# Shaping a minibinder against a bacterial DUF2169 protein

The target is a bacterial DUF2169 domain-containing protein, possibly a single domain of it.

Target sequence: MSASICEPCEKHGLGIERVRYYPRQLINAADMTAEQEYFRQKLRRHNRYEHGWGVTCGLSVKPHNAVDGAPPWQVVVCPGYALGPQGDEILVPEAVAIDLATGAQTPLDPCADVWPCPPTGRMPSRRNPNVYLAIRYAECDTRPERVHPAGCGCNEAGCEYSRIRDAFELGILWELPKSHVDAAKWDSAWTTTVLAWKNDQTPDAAGVPVLRSPLPVPPCPECPSDPWVVLACIRLPDNPTAPITDAAISYVGRRVLYSVHALRLFLSA

Starting design: SSEENRRLRRIVAARLRTTRIKIRRLSAALSDGQQGSGSIRVILALLKSDEEDLEKLQARLEAEAAAS

This is the structural model for those sequences.
């Protein structure tokens, strides 16, 4: 695909707006929602341009067969944090088991409170013995309230949720998502550019290499095509009653994003 | 001078050891086909380029020491 020169990822998202308050202004729920969305979009854009995306810490994938009575096709996602391709934060505060046959997701701690939001995960067909386990940002409505028409003892009652909770969804994917393929291409092209820049040197009179130009400005990141962050590639056993072993779990396709802090630690030898 | 060459060879050897440790650390972080972000891939590529430059410098210094 040939990228359009200077075209933005969001053709109709020209600029985000926030409510401007003035005396005697009428404010409704839509105004308050728009203000929340303004700050959400600022954070997502910041993360996408400044940091990138991928697993930042934790989110290890392990067999569940160490838990007494665990069903066979289960793995555990350990606590951790990732940034999604669209800039959303994905936090797993407690370990979660996922059944690779059904997509069912349950906390490992039976005393865990209400969480995560019930999954709507995709089940893979069994045409491919290898699947990708992935995670995405999700939201679910919480704290239902009864809403009644004013001044009326009507039999009708509505229910509304009064809160939205940040959550996550585990998914089981056939193939590496397009966002991972596109990101790998972008990363490779940028690496090539940086190496060419580093190697474009001229020795001075003492033979010391001198760079000919400053580091080029990186191009903006690609438009995200999906919300998934791949955590692992898992080989499903032929026997549906066989447990998942450590050998069946590999990190092929897992995207990792190191924070600036982590990078400094790697580079401080 | 012969003393200066030995000093430079020690410096280059130390830098090579440090550079190789960093390459090993970052390569391990990407093992098993993990897809690292662009920052990791760029840093790893630059470290490998530095390793090559240091190896060339080391070979030159060793050749000069043998010729003297």
């Amino acid at each position: 695909m040939s990228a359009s020169i200077c075209e933005p990822c969001e053709k109709h998202g020209l600029g985000i707006e926030r409510v401007r308050y003035y005396p005697r202004q009428l404010i409704n729920a839509a105004d308050m929602t728009a203000e929340q969305e303004y700050f959400r979009q600022k954070l997502r854009r910041h993360n996408r341009y400044e940091h990138g995306w991928g697993v930042t810490c934790g989110l290890s994938v392990k067999p569940h067969n160490a838990v007494d009575g665990a069903p066979p096709w289960q793995v555990v996602v350990c606590p951790g944090y990732a940034l999604g391709p669209q800039g959303d934060e994905i936090l797993v505060p407690e370990a979660v088991a996922i059944d690779l046959a059904t997509g069912a997701q349950t906390p490992l701690d039976p005393c865990a409170d209400v969480w995560p939001c019930p999954p709507t995960g995709r089940m893979p067909s069994r045409r491919n013995p290898n699947v990708y386990l992935a995670i995405r940002y999700a939201e679910c409505d919480t704290r239902p309230e009864r809403v009644h028409p004013a001044g009326c003892g009507c039999n009708e009652a509505g229910c509304e949720y009064s809160r939205i909770r940040d959550a996550f969804e585990l998914g089981i994917l056939w193939e590496l998502p397009k966002s991972h393929v596109d990101a790998a291409k972008w990363d490779s092209a940028w690496t090539t550019t940086v190496l060419a820049w580093k190697n474009d040197q001229t020795p001075d009179a003492a033979g010391v290499p001198v760079l000919r130009s400053p580091l080029p400005v990186p191009p903006c990141p690609e438009c995200p095509s999906d919300p998934w962050v791949v955590l692992a590639c898992i080989r499903l056993p032929d026997n549906p009653t066989a447990p998942i072993t450590d050998a069946a779990i590999s990190y092929v396709g897992r995207r990792v994003l190191y924070s600036v802090h982590a990078l400094r630690l790697f580079l401080s030898a | 001078s012969s003393e200066e060459n030995r000093r430079l060879r020690r410096i280059v050897a130390a830098r090579l050891r440090t550079t190789r440790i960093k390459i090993r650390r970052l390569s391990a972080a990407l093992s098993d086909g993990q897809q690292g972000s662009g920052s990791i891939r760029v840093i790893l590529a630059l470290l490998k380029s530095d390793e090559e430059d240091l190896e060339k410098l080391q070979a030159r210094l060793e050749a000069e020491a043998a010729a003297s």

The starting design is a 68-residue minibinder with two helices joined by a loop. Helix 1 lies against target residues Y258, F266 and L267. The loop pairs its backbone with target V252, R254 and V256, while helix 2 follows a target helix from D187 to K198. Throughout, residues numbered above 68 belong to the target, and all substitutions are in the binder.

All structures and outcomes here are computed, and none has been measured in the laboratory.

## Step 1

A29 in helix 1 rests on Y258, loop residue D32 shares a backbone hydrogen bond with V252, and I43 in helix 2 contacts L267. What follows from A to K at position 29, D to V at position 32 and I to E at position 43?

Prediction: The variant underperforms the starting design by far in silico and has no reliable placement on the target. Putting charges against an aromatic ring and a leucine is a plausible cause, though the three effects cannot be separated.

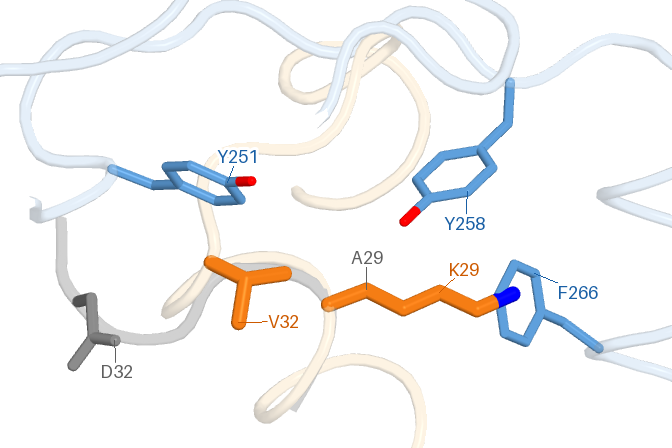
Binder positions 29 (A to K) and 32 (D to V), overlaid on the earlier pose near Y251, Y258 and F266, with old side chains gray, new ones orange and target residues blue. Dashes in these pictures mark polar contacts in a single prediction; the text counts only contacts that most of the models share.

## Step 2

L26 in helix 1 leans on F266, and loop residue G36 grazes D187, R255 and V256. What is the effect of L to M at position 26 with G to L at position 36?

Prediction: Predicted binding is essentially unchanged, and the starting design stays. M26 brushes Y258, L263, F266 and L267, while L36 makes the same faint contacts as glycine. Methionine probably serves because it keeps position 26 hydrophobic.

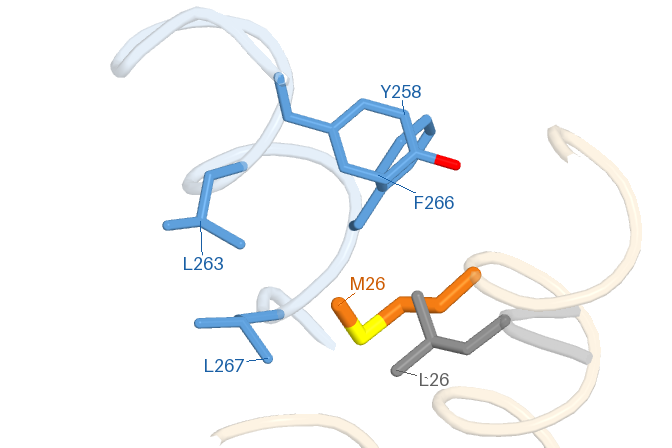
L to M at position 26, with target Y258, L263, F266 and L267.

## Step 3

L26 contacts F266, and I40 in helix 2 sits against Y258 and L263. How does the design fare with L to D at position 26 and I to F at position 40?

Prediction: The pair is predicted to be harmful, leaving the binder's position uncertain. Aspartate is costly to bury beside an aromatic ring, and phenylalanine may crowd the space that isoleucine fills.

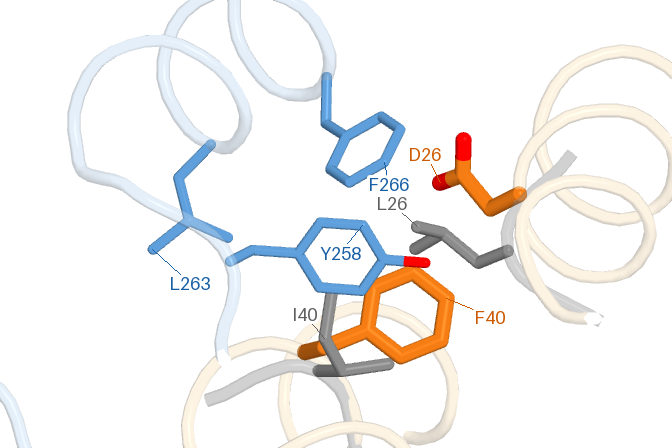
I to F at position 40 and L to D at position 26, with target Y258, L263 and F266.

## Step 4

Loop residue S37 pairs its backbone with V256 and touches L257, while L47 in helix 2 just reaches L267. What comes of S to A at position 37 and L to I at position 47?

Prediction: Predicted binding is reduced. Both new residues keep the old contacts, so the contacts do not explain the decline.

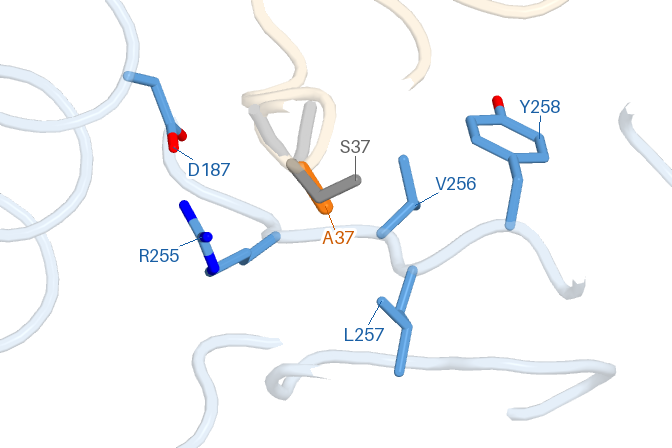
S to A at position 37, with target D187, R255, V256, L257 and Y258.

## Step 5

G36 lies lightly against D187, R255 and V256, and R41 in helix 2 skims D187 and T191. What happens with G to P at position 36 and R to Q at position 41?

Prediction: This variant outperforms the starting design in silico and becomes the best design so far. Q41 settles against D187, while P36 keeps the same light contacts. Proline may stiffen the loop in a useful shape, but either substitution could be responsible.

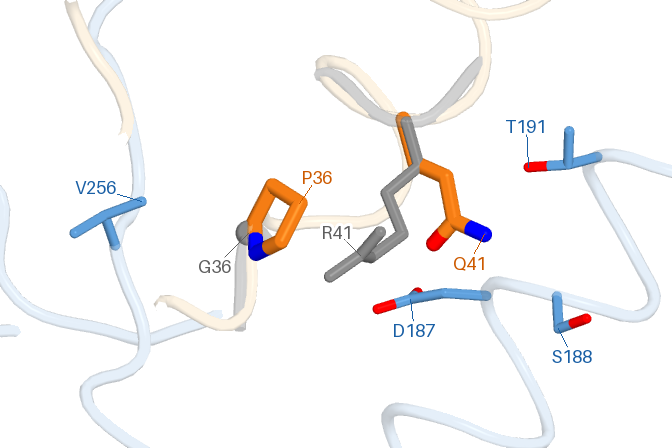
R to Q at position 41 and G to P at position 36, with target D187, S188, T191 and V256.

## Step 6

R25 in helix 1 now hydrogen-bonds to the backbone of S268, and loop residue Q34 lies on Y251 and R254. What do R to A at position 25 and Q to H at position 34 do?

Prediction: They are predicted to be harmful and are dropped. H34 adds V256, but A25 only grazes F266. Binder K22 gains contacts with F266 and L267, while A29 loses its hold on Y258 and F266, and Q35 loses a hydrogen bond to R255. Removing the arginine may let helix 1 shift.

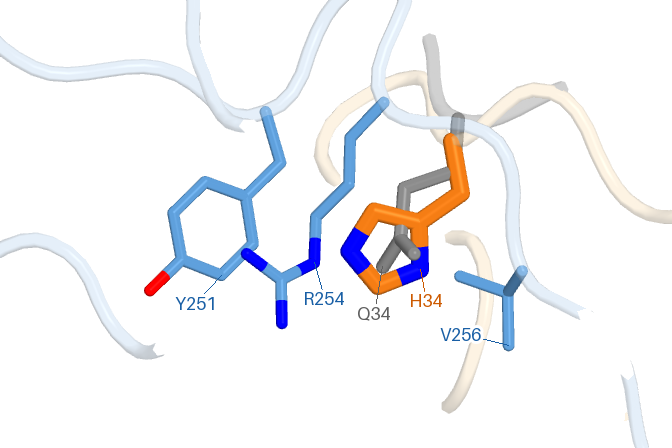
Q to H at position 34, with target Y251, R254 and V256.

## Step 7

Q34 contacts Y251 and R254, whereas L57 in helix 2 has no lasting target contact. How does Q to Y at position 34 play out alongside L to A at position 57?

Prediction: Predicted binding is improved, and both substitutions are carried forward. Y34 covers Y251, R254 and V256, while A57 stays clear of the target. A broad ring may suit this surface, although histidine reached the same residues in step 6, so the contacts alone do not account for the gain.

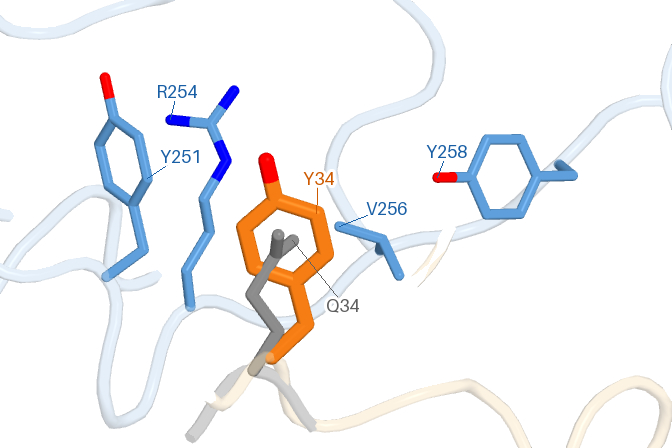
Q to Y at position 34, with target Y251, R254, V256 and Y258.

## Step 8

In the loop, D32 now rests on Y251. Q35 hydrogen-bonds to R255 and the backbone of H180, and pairs its own backbone with R254 and V256. What results from D to H at position 32 and Q to L at position 35?

Prediction: The variant underperforms the best design so far in silico. H32 only brushes Y251 and V252, and binder L30 loses Y258. L35 keeps the backbone pairing and touches L176, G253 and R255, but it cannot make glutamine's side-chain hydrogen bonds, a likely cost.

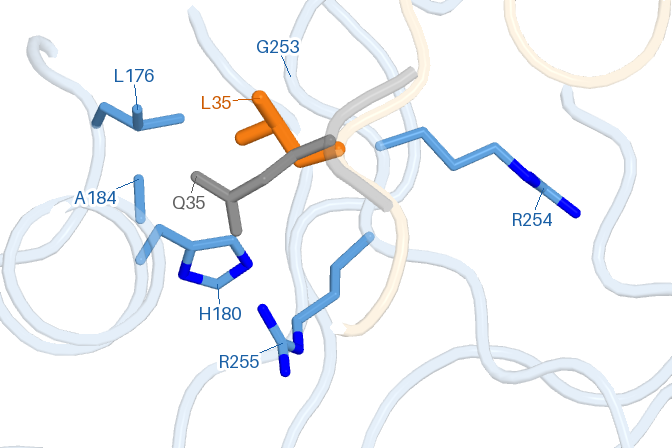
Q to L at position 35, with target L176, H180, A184, G253, R254 and R255.

## Step 9

L26 now skims L263 and F266, while A29 touches F266 and hydrogen-bonds through its backbone to Y258. What changes with L to M at position 26 and A to L at position 29?

Prediction: The pair is predicted to be harmless, but is not kept. M26 meets L267 and L29 lies against Y258 and F266, while binder L30 loses Y258. The patch appears to accept a rearrangement of hydrophobic side chains without rewarding it.

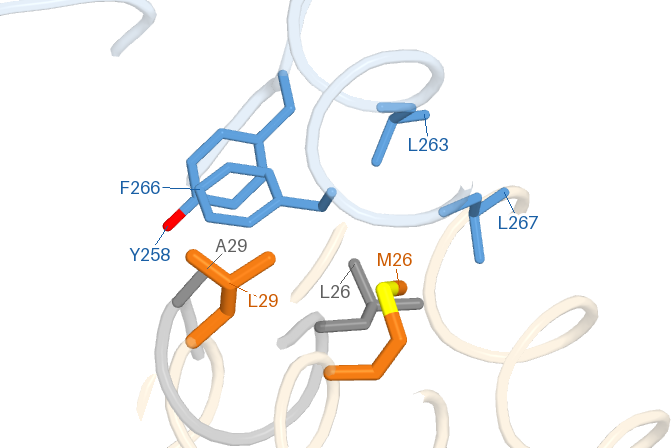
A to L at position 29 and L to M at position 26, with target Y258, L263, F266 and L267.

## Step 10

In helix 2, D53 forms a salt bridge with K198, and L61 has no consistent target partner. What follows from D to R at position 53 and L to V at position 61?

Prediction: Predicted binding is reduced. R53 hydrogen-bonds to N199 and the backbone of G207 and contacts P209, while V61 stays off the target. The salt bridge disappears, and binder S49 also lets go of K198. The new bonds probably fail to repay the charge reversal beside this lysine.

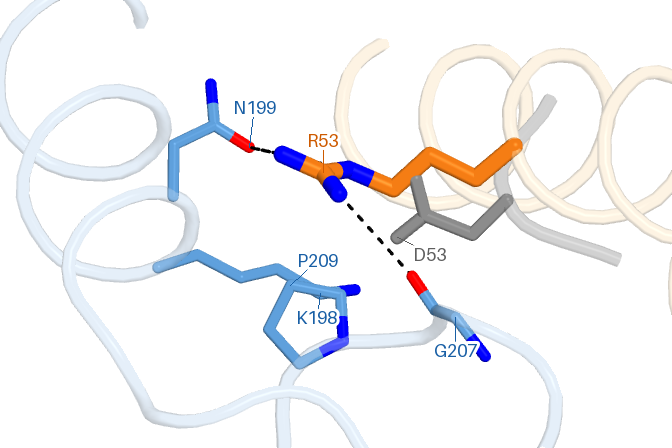
D to R at position 53, with target K198, N199, G207 and P209.

## Step 11

In helix 1, V12 grazes A206 and K22 leans on L267, while L30 at the start of the loop contacts Y258. What is the effect of V to A at position 12, K to Q at position 22 and L to I at position 30?

Prediction: The combination is predicted to be helpful and becomes the best design so far. Q22 adds a hydrogen bond to the backbone of L267, and A12, L8 and I11 close onto A206. I30 only brushes Y258, which A29 now contacts, and S49 lies less closely against K198. The smaller alanine may let helix 1 approach the target loop, though no substitution is tested alone.

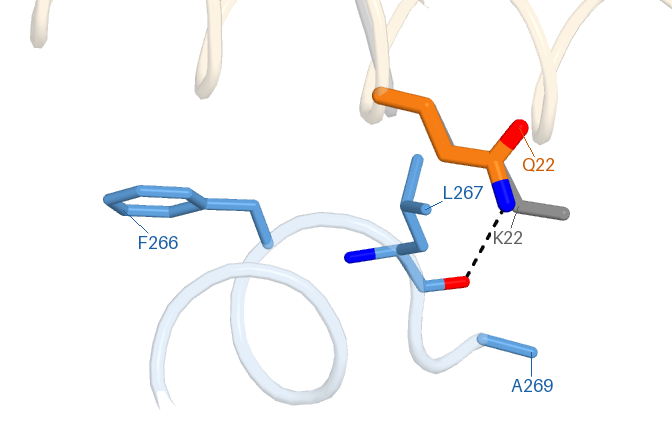
K to Q at position 22, with target F266, L267 and A269.

## Step 12

In helix 1, L8 touches A205 and A206, and R15 lies along V208. Loop residue P36 skims D187, R255 and V256. What comes of L to Q at position 8, R to Q at position 15 and P to A at position 36?

Prediction: Predicted binding is sharply reduced. Neither glutamine holds the target, I11 and A12 leave A206, and A29 loses Y258, although S49 moves onto K198. A36 keeps proline's faint contacts. Helix 1 seems to lose its hydrophobic foothold, and a looser binder loop may add to the cost.

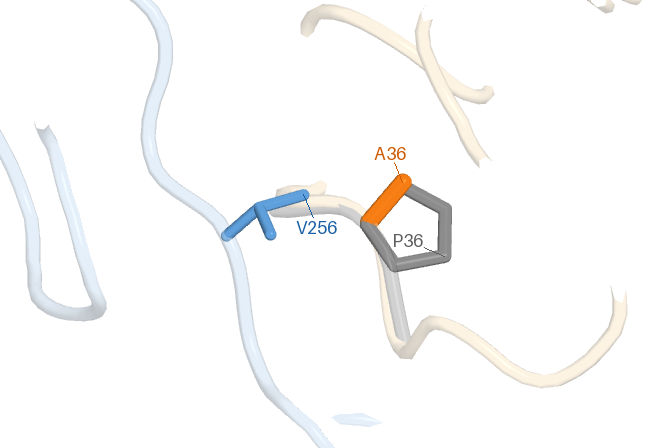
P to A at position 36, with target V256.

## Step 13

Q35 hydrogen-bonds to H180 and R255, D53 bridges to K198 and touches P203, and A57 now rests on A206. How does the design fare with Q to R at position 35, D to E at position 53 and A to V at position 57?

Prediction: It underperforms heavily in silico. R35 keeps the backbone pairing and touches G253, but loses glutamine's side-chain bonds. E53 grazes G207 and P209 without a salt bridge, and V57 only skims A206 and G207. Binder L8 loses A205, I11 and A12 lose A206, and S49 moves onto K198. Keeping the negative charge at position 53 does not keep the bridge here, perhaps because the longer side chain or the bulkier valine disturbs the fit.

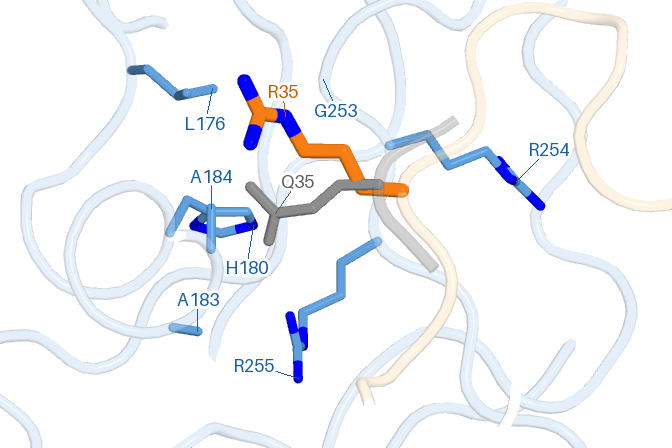
Q to R at position 35, with target L176, H180, A183, A184, G253, R254 and R255.

## Step 14

Along helix 2, the backbone of G38 hydrogen-bonds to D187, A45 touches L195, and L54 lies on G207 and V208. What happens with G to L at position 38, A to S at position 45 and L to D at position 54?

Prediction: The set is predicted to be very harmful, and no dependable binding arrangement emerges. Leucine may not fit where glycine approaches the target helix, and the other substitutions put polar groups into nonpolar contacts.

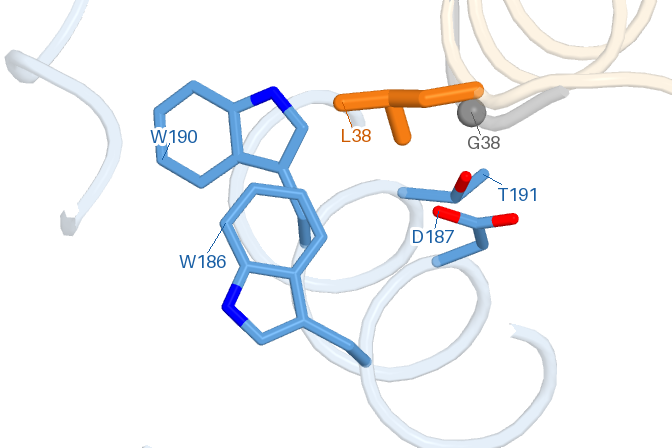
G to L at position 38, with target W186, D187, W190 and T191.

## Step 15

A29 contacts Y258 and F266, S49 in helix 2 hydrogen-bonds to K198, and L54 meets G207 and V208. What do A to S at position 29, S to P at position 49 and L to F at position 54 do?

Prediction: Predicted binding is greatly reduced. S29 keeps only a backbone bond to Y258, P49 touches L195 and K198 without a hydrogen bond, and F54 retains leucine's partners. Binder Q41 gains T191 and L46 gains W197, but V42 loses W190, and L8 and A12 lose A206. A mid-helix proline could distort helix 2 and cause such scattered shifts.

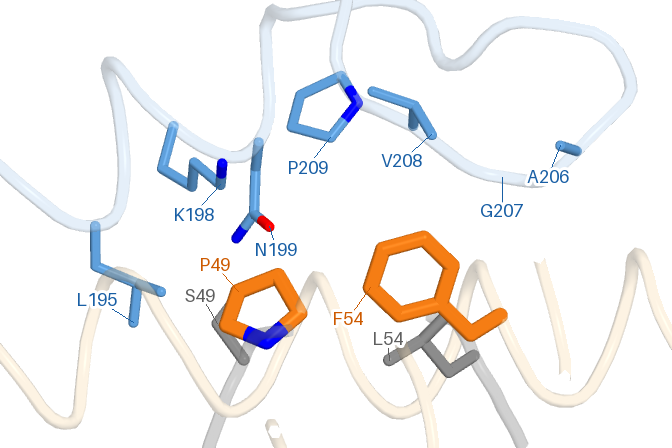
L to F at position 54 and S to P at position 49, with target L195, K198, N199, A206, G207, V208 and P209.

## Step 16

Q35 bonds to H180 and R255, I40 rests on Y258, and I43 contacts L267. What results from Q to D at position 35, I to W at position 40 and I to W at position 43?

Prediction: The variant falls far short in silico, with no credible placement on the target. The tryptophans may be too bulky, and aspartate is shorter than glutamine and lacks its hydrogen-bond donor.

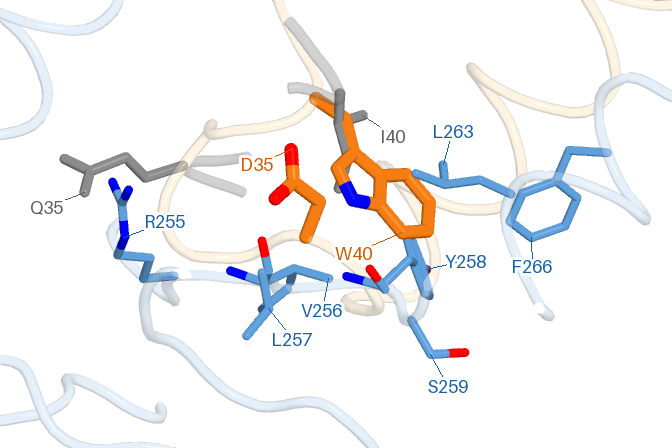
Q to D at position 35 and I to W at position 40, overlaid on the earlier pose near target R255, V256, L257, Y258, L263 and F266.

## Step 17

Early in helix 2, S39 just reaches L263, and I40 contacts Y258. What follows from S to N at position 39 and I to V at position 40?

Prediction: Predicted binding is about the same, and the best design so far stands. N39 finds no lasting partner, while V40 stays on Y258. Position 40 appears to tolerate a slightly smaller branched side chain.

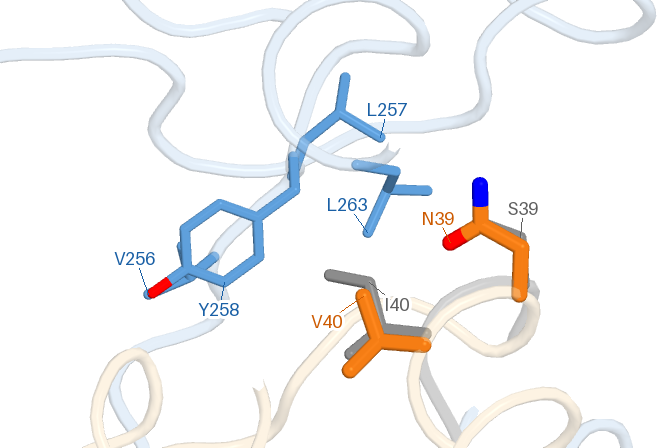
I to V at position 40 and S to N at position 39, with target V256, L257, Y258 and L263.

## Step 18

In the loop, S31 has no steady partner and D32 grazes Y251 and V252, while S39 brushes L263. What comes of S to G at position 31, D to P at position 32 and S to N at position 39?

Prediction: The variant outperforms the best design so far in silico and replaces it. G31 and P32 add no contacts, but N39 meets L263 and hydrogen-bonds to the backbone of Y258. Binder S37 also bonds to that backbone and P36 leans on Y258, while A29 lies less closely on Y258 and G38 loses its bond to D187. Since N39 found no partner in step 17, the glycine and proline may reshape the loop to bring it into reach.

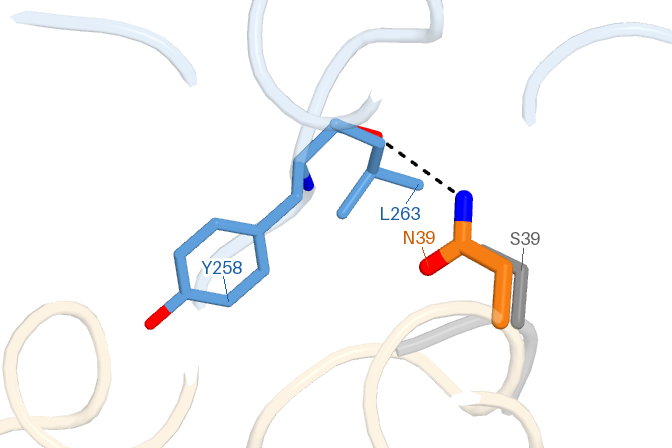
S to N at position 39, with target Y258 and L263.

## The best design overall

The design from step 18 combines the substitutions of steps 5, 7, 11 and 18. It far outperforms the starting design in silico, and its interface is modelled with confidence.

Final sequence: SSEENRRLRRIAAARLRTTRIQIRRLSAAIGPGYQPSGNIQVILALLKSDEEDLEKAQARLEAEAAAS

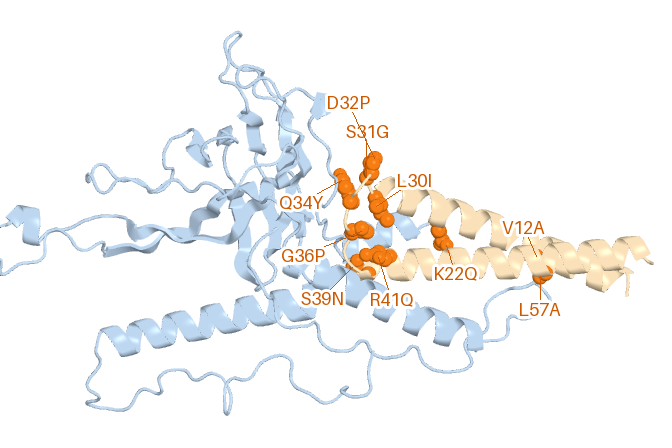
The final complex, with the target pale blue, the binder pale orange and side chains that differ from the start as orange spheres.

## What this target wants from a binder

The predictions favor a loop that pairs its backbone with target G253, R254 and V256. In and beside it, they favor tyrosine at binder position 34, glutamine at 35, serine at 37 and asparagine at 39, with prolines at 32 and 36 that may steady its shape.

Against target Y258, L263, F266 and L267, they favor small or medium hydrophobic side chains at positions 26, 29, 40 and 43, flanked by Q22 and R25 bonding to the target backbone. Binder V42, A45 and L46 cover the target helix, while S49, D50 and D53 supply polar and acidic partners for K198. Target A205 to V208 suit the nonpolar contacts of L8, I11, R15 and L54, with small alanines at 12 and 57.

The predictions disfavor charges in the hydrophobic contacts, large rings at 40 and 43, bulk at 38, proline within helix 2, and replacing Q35 or D53. Because every step combines substitutions, each of these preferences remains an inference.